# Reading a minibinder interface on a Rhizobium tropici DUF2442 protein

## The starting design

Our target was a DUF2442 domain-containing protein from Rhizobium tropici, and our starting point was a helical minibinder of 63 residues.

Target sequence: MDMPRIERVTPTSNMTLAITWKGGAETSANLIGWIATGGELLAPLKSPDVWKTAAVADYGATVEWAGEDLAIDAYHLFQIAEEQRDFNAEDLRKWQEDIGLSNNEAADFLGVTLRTWKNYRAGAPVSHAVKMLLRASLRDPLLMHAHYRPRQNGRPKAA

Starting binder: MEKLLERIIKGATWMEENRVRVLIARIARKKDISEKEVVEILLNLGVNSAEEAYEILKKKLKE

Predicted complex (target, then binder):
């Protein structure tokens, strides 16, 4: 994928940006984590007076705020927005199918009960921790290498 | 451009990469060239780390 470009940004409460991307897609990104990991360099963004100055710059390649060195590039902004999107039931079913997990194996991997997993597949809101784990497993195959435990016939044998 | 840029930012932290990408975009705007061209210039200078790229680009923005 080529570099994403920003058409419009609107600063909202709780250090959140409402973003319109070129091409029309609309997302949001909460930047509290990014600001915190930036330490003193990004600390001015905690002020509402500074936060409200967010503007698209550099032909849509950045968002910048008033002040010195207060900017985020569109690539990282896009990645944060995508990480924060909801993980719906279709996404869960696709994840399970792509990896080849049974319902029991998916529940075991995610550390939830089988009933909870089946509820997620049916559209129940997915817990924050499970969403993070699902996304991490897509980025890093080590998670499956280390934690996947195959089952036989959906239940343990008499051992 | 992303393949070329990775030769510079491989191994960088997210914050280091963020800083470099911002400066690449600013130089591209200031010089009216593409971001890919900025990356190519950095590679032609032998730049192979995010820290080196950041310092060079920051200096160029002050000129």
């Amino acid at each position: 994928m080529d570099m994403p470009r920003i058409e419009r940004v609107t600063p909202t409460s709780n250090m959140t940006l409402a973003i319109t991307w070129k091409g029309g897609a609309e997302t949001s990104a909460n930047l509290i984590g990014w600001i915190a990991t930036g330490g003193e360099l990004l600390a001015p963004l905690k002020s509402p007076d500074v936060w409200k100055t967010a503007a698209v710059a550099d032909y849509g390649a950045t968002v910048e705020w008033a002040g010195e060195d207060l900017a985020i590039d569109a690539y990282h902004l896009f990645q944060i927005a995508e990480e924060q999107r909801d993980f719906n039931a279709e996404d869960l079913r696709k994840w399970q199918e792509d990896i080849g997990l049974s319902n029991n194996e998916a529940a075991d991997f995610l550390g939830v009960t089988l009933r909870t997993w089946k509820n997620y597949r049916a559209g129940a809101p997915v817990s924050h921790a499970v969403k993070m784990l699902l996304r991490a497993s897509l980025r890093d195959p080590l998670l499956m290498h280390a934690h996947y435990r195959p089952r036989q016939n959906g239940r343990p044998k008499a051992a | 451009m992303e393949k070329l840029l990775e030769r510079i930012i491989k191994g960088a932290t997210w914050m280091e990469e963020n800083r470099v990408r911002v400066l690449i975009a600013r130089i591209a705007r200031k010089k009216d060239i593409s971001e890919k061209e900025v990356v190519e210039i950095l590679l032609n200078l032998g730049v192979n780390s995010a820290e080196e790229a950041y310092e060079i680009l920051k200096k160029k923005l002050k000129e």

All the structures and binding outcomes here are computational predictions and were not measured in experiments.

The binder lay with its second helix across the target. At one end, binder W14, M15, E17 and N18 met a largely helical patch around target W34, G38, H76 and I80. In the middle, binder R21 and V22 covered a strand region around target D73. Farther along, binder A25, R26 and R29 reached target D58, Y59 and E64. From other helices, binder E35 and K58 formed salt bridges with target R5 and D69, respectively.

In each round, a script made substitutions in the best design so far, the template, and the variant was compared with it.

## The second helix and its charged surroundings

Round 1 tried N18K, which was strongly disfavored by the calculation. The binder's asparagine had hydrogen-bonded to target W34 and D73 while resting against I72 and H76. With lysine, the binder could not be placed reliably. A long, charged chain was probably too much for this enclosed spot.

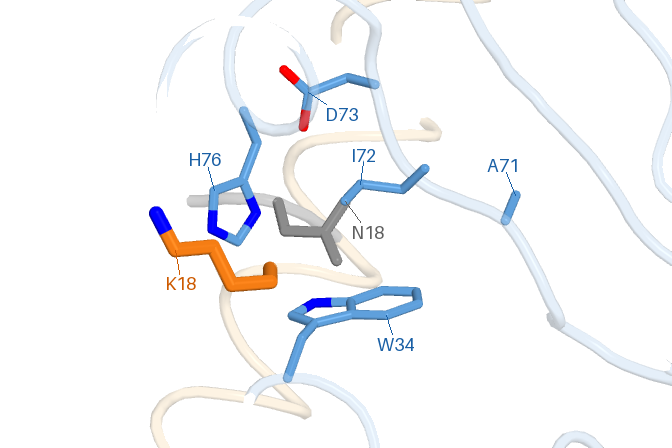
N18K near target W34, D73 and H76, with the old side chain gray, the new one orange and target residues blue. These views use one predicted model apiece and draw its polar contacts as dashes; the discussion ignores those that don't recur across predictions.

In round 2, R21K was expected to be a much weaker binder. Arginine had lain against target D73 and Y75, and the variant had no dependable placement. Lysine kept the charge, so the flat guanidinium group, which suits aromatic neighbors, may have been what mattered.

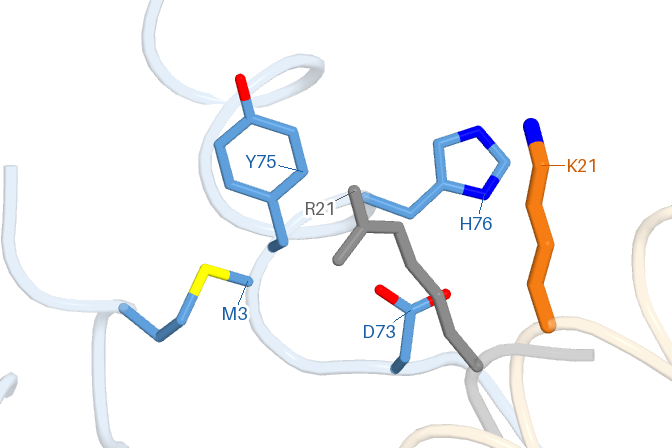
R21K beside target D73 and Y75.

Round 3 brought R29T, which was predicted to be advantageous. The arginine had formed a salt bridge with target D58 and touched Y59. Threonine hydrogen-bonded to D58 and kept the Y59 contact, perhaps at less cost than ordering a long, flexible chain. The template now carried T29.

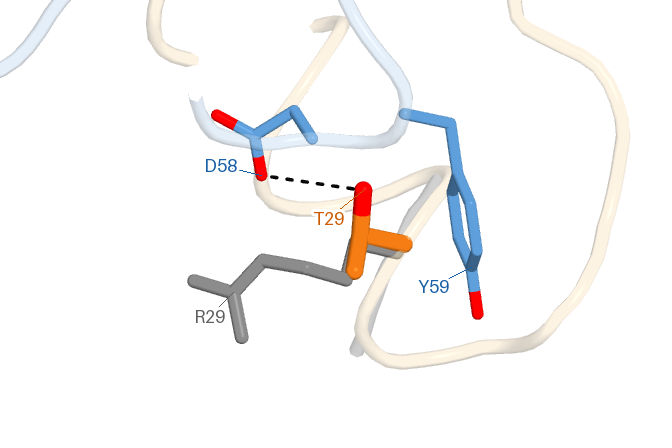
R29T beside target D58 and Y59.

E35R, in round 4, was predicted to destabilize the complex. On the binder's third helix, glutamate had paired with target R5. Arginine reached target M3 and A61 but set positive charge beside positive charge, a likely penalty. Binder N18 also traded its side-chain hydrogen bonds for bonds to the target backbone.

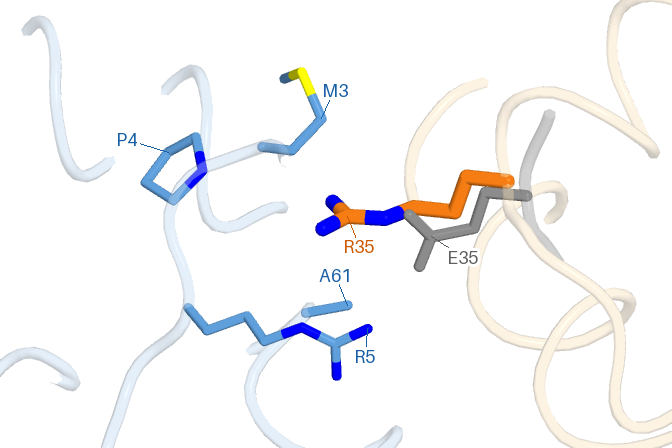
E35R among target M3, R5 and A61.

## Around target H76 and W34

Round 5 tested E17K, a much poorer predicted binder. Glutamate had rested against target H76, whereas lysine found no lasting partner. Binder W14 also left target I80, and N18 rearranged its hydrogen bonds, so the charge reversal seemed to unsettle the whole patch.

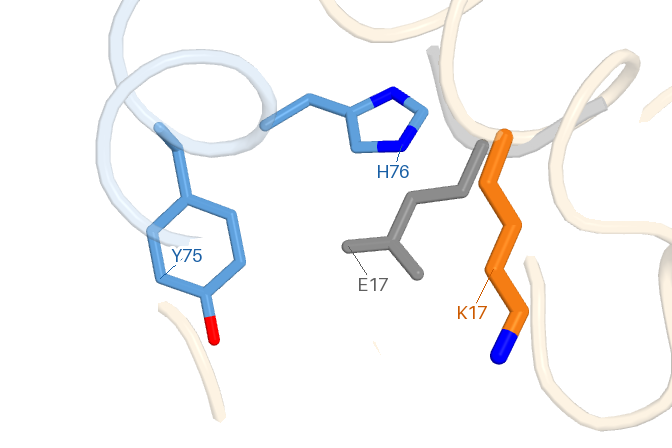
E17K near target Y75 and H76.

In round 6, V22G was predicted to be severely damaging. Valine had nestled among target T62, A71, I72 and D73, and without it no convincing complex emerged. Glycine would both empty that space and weaken the helix.

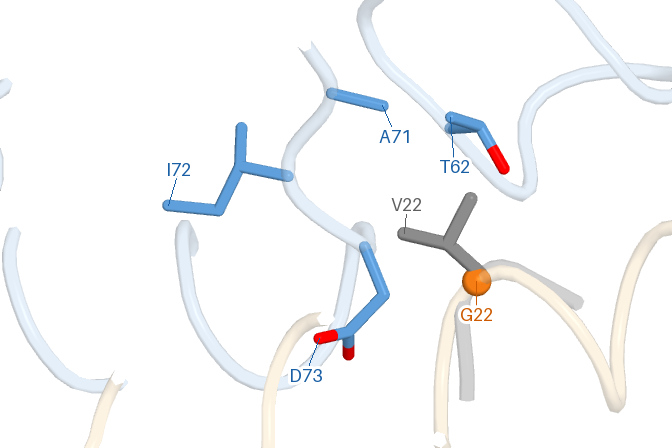
V22G facing target T62, A71, I72 and D73.

N18H, in round 7, was heavily disfavored by the calculation. Histidine kept the hydrogen bond to target D73 and touched W34, I72 and H76, but lost the bond to W34. Binder V22 came away from target T62, and a new salt bridge from binder R26 to target D69 did not compensate. As with lysine, excess size was a plausible cause.

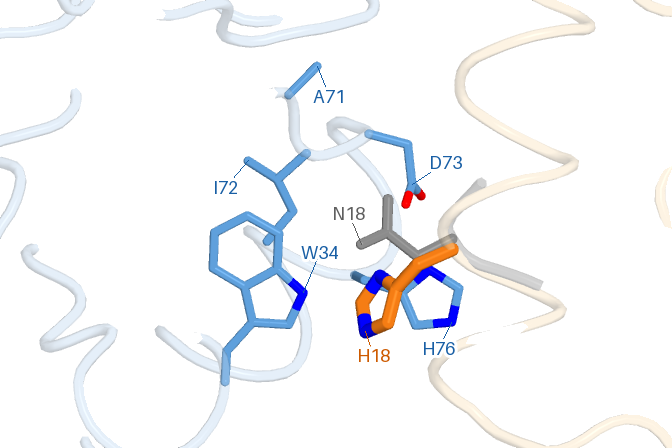
N18H among target W34, I72, D73 and H76.

Round 8 tried E17Q, which was expected to be a weaker binder. Glutamine only grazed target H76, and binder N18 lost its hydrogen bond to target D73. Since glutamine has nearly the shape of glutamate, this suggested a role for the negative charge.

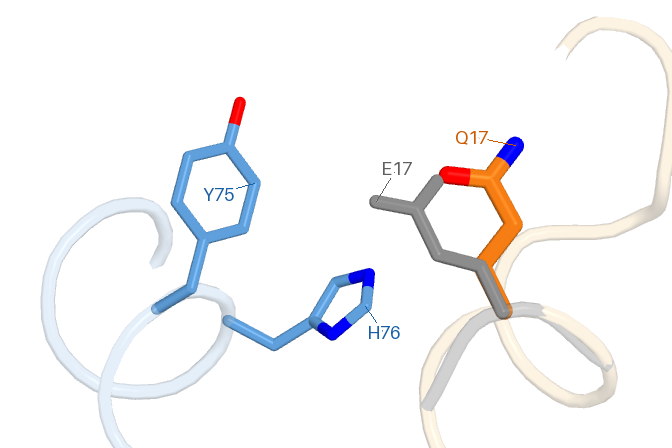
E17Q near target Y75 and H76.

In round 9, M15Y was predicted to destabilize the complex substantially. Methionine had touched target T37, G38 and L42, and tyrosine kept only G38 and L42. Its large ring may have fitted poorly against that helix, though so small a change in contacts hardly explained the drop.

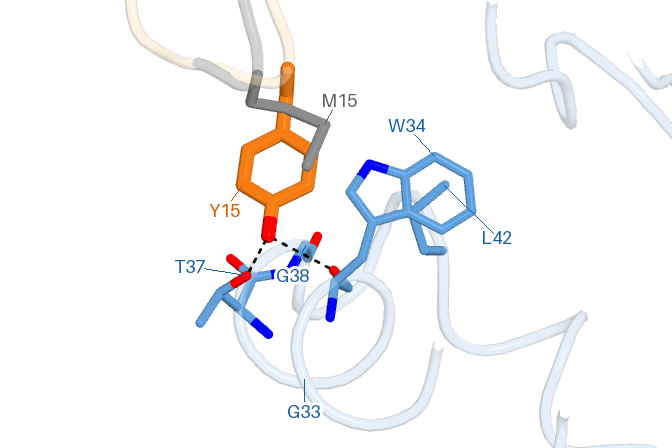
M15Y beside target T37, G38 and L42.

E17Y, in round 10, was a far poorer predicted binder. Tyrosine made no stable contact in place of the one to target H76, and the binder shifted. Binder R19 and R21 gained salt bridges to target D69 and D73, respectively, but W14 and N18 lost contacts. Aromatic bulk apparently could not stand in for the carboxylate.

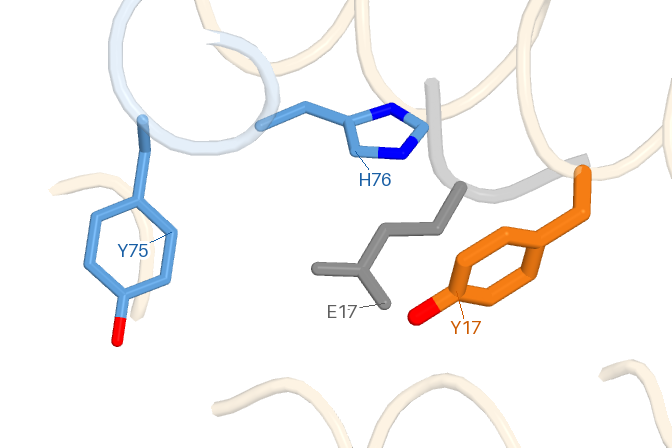
E17Y near target Y75 and H76.

## The target's D58 edge and H76 patch

Round 11 combined R26L+T29V+E35G, which was predicted to be very damaging. These substitutions removed the groups that had formed salt bridges with target E64 and R5 and the hydrogen bond to D58. No trustworthy arrangement remained, and the blame could not be assigned to any one change.

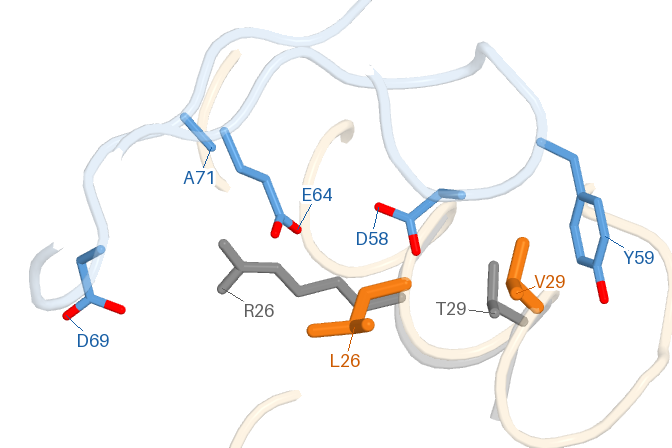
T29V and R26L near target D58, Y59 and E64, with the variant laid onto the earlier design's pose.

In round 12, A25I was expected to be a far weaker binder. Alanine had sat against target D58, and with isoleucine the docking became uncertain. There was probably too little room for a branched side chain.

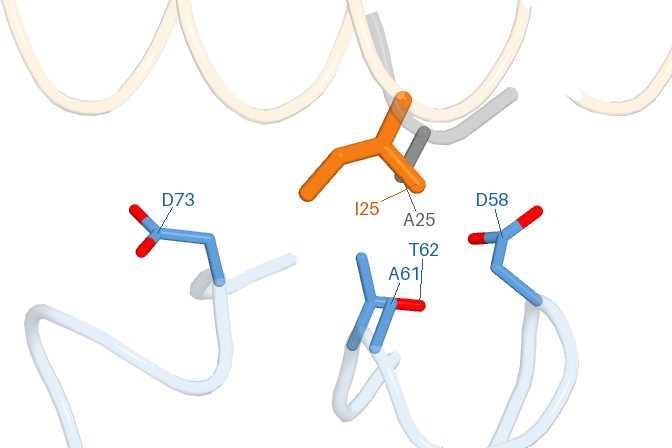
A25I near target D58, A61 and T62.

Round 13 tried E2Q+E17N+T29S, which was disfavored by the calculation. Binder position 2, on the first helix, went from brushing target M3 to brushing Y75. N17 lost touch with target H76, and S29 stayed against D58 and Y59 without the hydrogen bond. Binder N18 and A25 lost interactions too. The result fitted the other losses at position 17 but did not isolate that substitution.

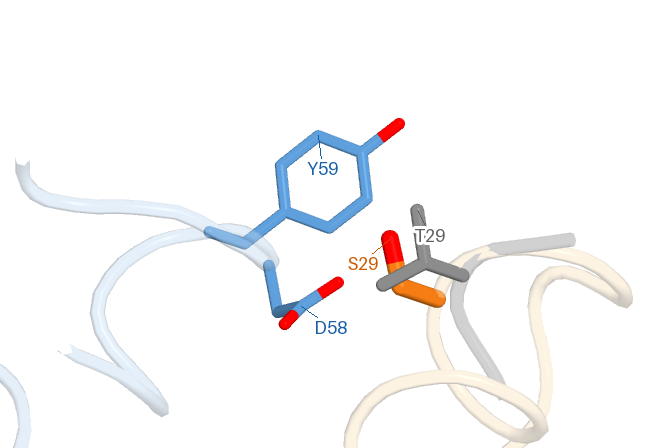
T29S beside target D58 and Y59.

E17R, in round 14, was predicted to destabilize the complex greatly. Like lysine, arginine failed to hold target H76, while binder W14 lost I80 and N18 lost its bonds to the W34 and D73 side chains. Both positive replacements had now fared worse than neutral glutamine, again pointing to charge.

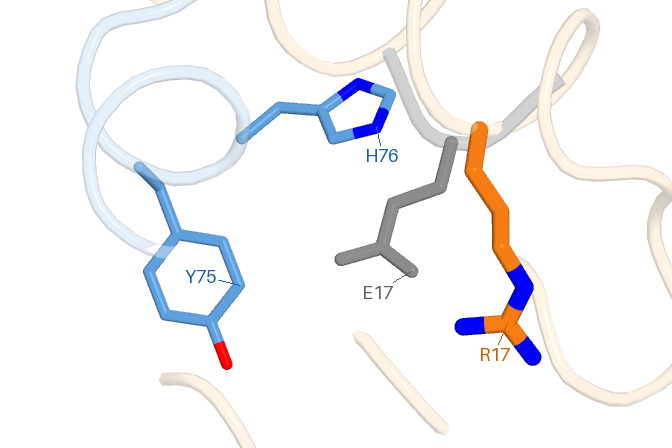
E17R near target Y75 and H76.

## The target's W34 helix and the periphery

In round 15, M15Q was predicted to be tolerated, with no real gain. Glutamine gave up target L42, stayed against T37 and G38, and hydrogen-bonded to W34 and T37. Polar bonds seemed to offset the lost hydrophobic contact, and the template kept methionine.

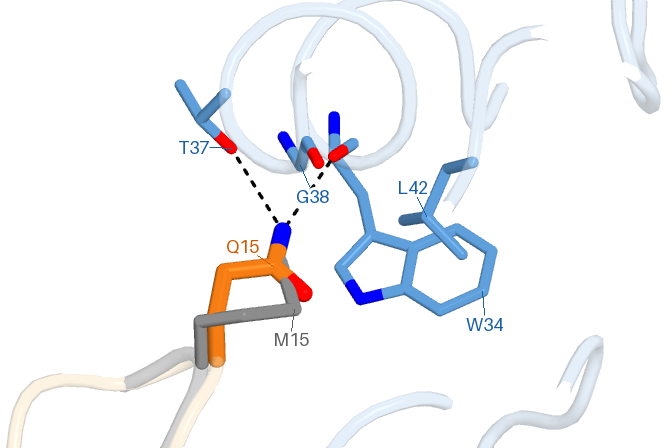
M15Q among target W34, T37, G38 and L42.

Round 16 tested Y54A, which was expected to bind about as well as the template. This tyrosine on the binder's fourth helix had only skimmed target D69. Alanine made no steady contact, and the salt bridge from binder K58 to D69 disappeared, suggesting that this corner contributed little. The substitution was not kept.

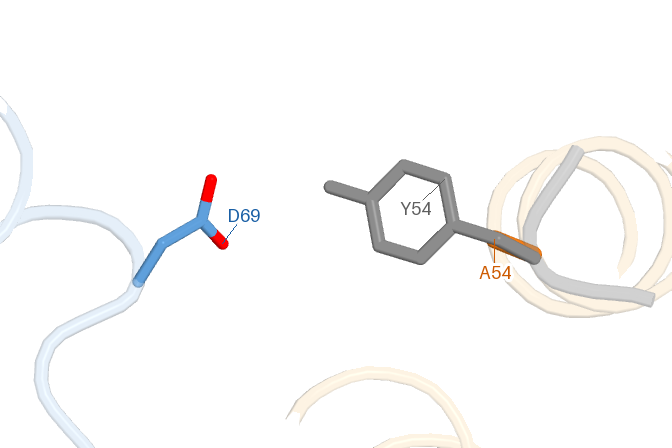
Y54A near target D69.

M15H, in round 17, was predicted to stabilize the complex. Histidine left target L42 but lay against W34, T37 and G38, hydrogen-bonding to the W34 and T37 side chains and the W34 and G38 backbone. Binder M1 and E2 gained contact with target M3, while N18 lost its bond to W34. The compact polar ring may have combined glutamine's bonding ability with a closer fit than tyrosine allowed. H15 joined the template.

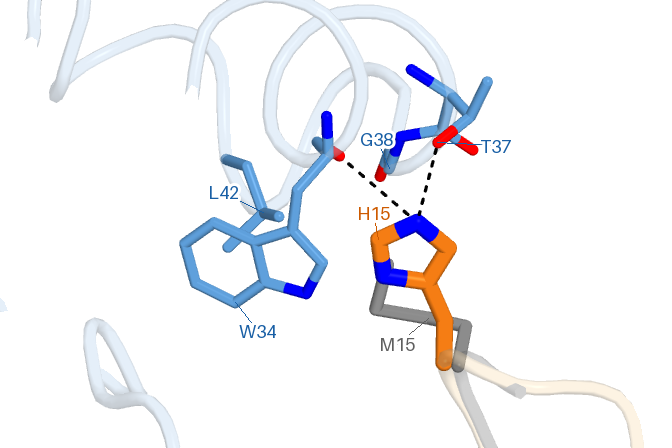
M15H among target W34, T37, G38 and L42.

Round 18 combined E2Y+W14Y+H15E, a much poorer predicted binder. Position 2 moved from target M3 to Y75. Y14 touched only T37, where tryptophan had covered W34, H76 and Q79, and E15 touched L41 with none of histidine's hydrogen bonds. Binder V22, A25 and T29 also lost interactions. The helix seemed to loosen along its length, though no single substitution could be held responsible.

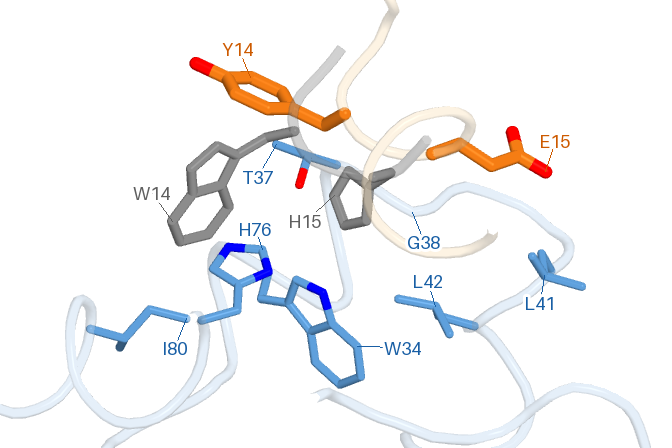
H15E and W14Y near target W34, T37, L41 and H76.

In round 19, E2K+N18V+Y54E was favored by the calculation. K2 left target M3 and just reached Y75, binder M1 also left M3, and E54 lost the faint contact with D69. V18 touched target I72 and H76, as asparagine had. In this template, N18 no longer hydrogen-bonded to the target, so a small hydrophobic residue may have suited the space better. The contacts showed no clear gain, however, and the credit belonged to the set. All three were carried forward.

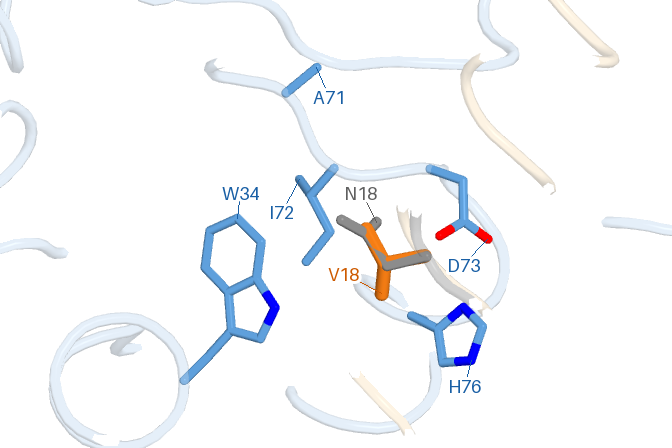
N18V among target W34, I72, D73 and H76.

## What the target wants

The best design overall carried E2K+M15H+N18V+R29T+Y54E. It was expected to be a much stronger binder than the starting design, and its interface was modelled with confidence.

Final binder: MKKLLERIIKGATWHEEVRVRVLIARIATKKDISEKEVVEILLNLGVNSAEEAEEILKKKLKE

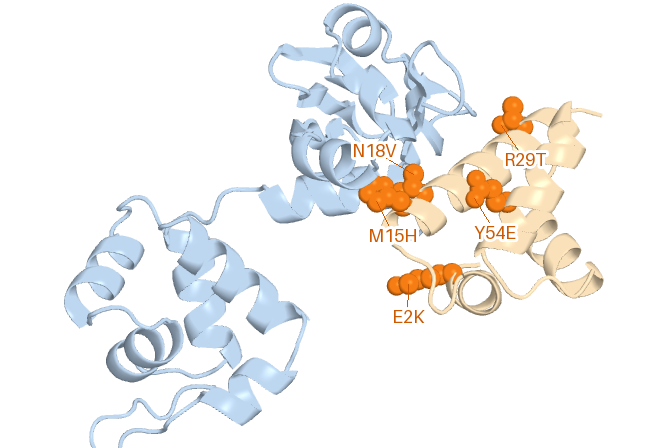
The final complex, with the target pale blue, the binder pale orange and side chains that differ from the start as orange spheres.

The predictions favored an interface carried by the binder's second helix. At one end, W14 spread over target W34, H76, Q79 and I80, although it was never changed alone. Binder position 15 did best with a compact, hydrogen-bonding histidine against target W34, T37 and G38. Position 17 favored glutamate, which in the final model hydrogen-bonded to target H76. Position 18 suited a small side chain beside target I72 and H76, with valine supported only in combination.

Along the rest of the helix, the calculation preferred arginine at 21 against target D73 and Y75, valine at 22 over the strands, alanine at 25, and threonine at 29 bonding to target D58. Binder R26 and E35 kept their salt bridges to target E64 and R5, with only E35 tested alone. Binder position 54 appeared to matter little for contact.

The changes to avoid, by these predictions, were tyrosine at 15, loss of the negative charge at 17, larger side chains at 18 or 25, lysine at 21, glycine at 22, and a positive charge at 35 facing target R5.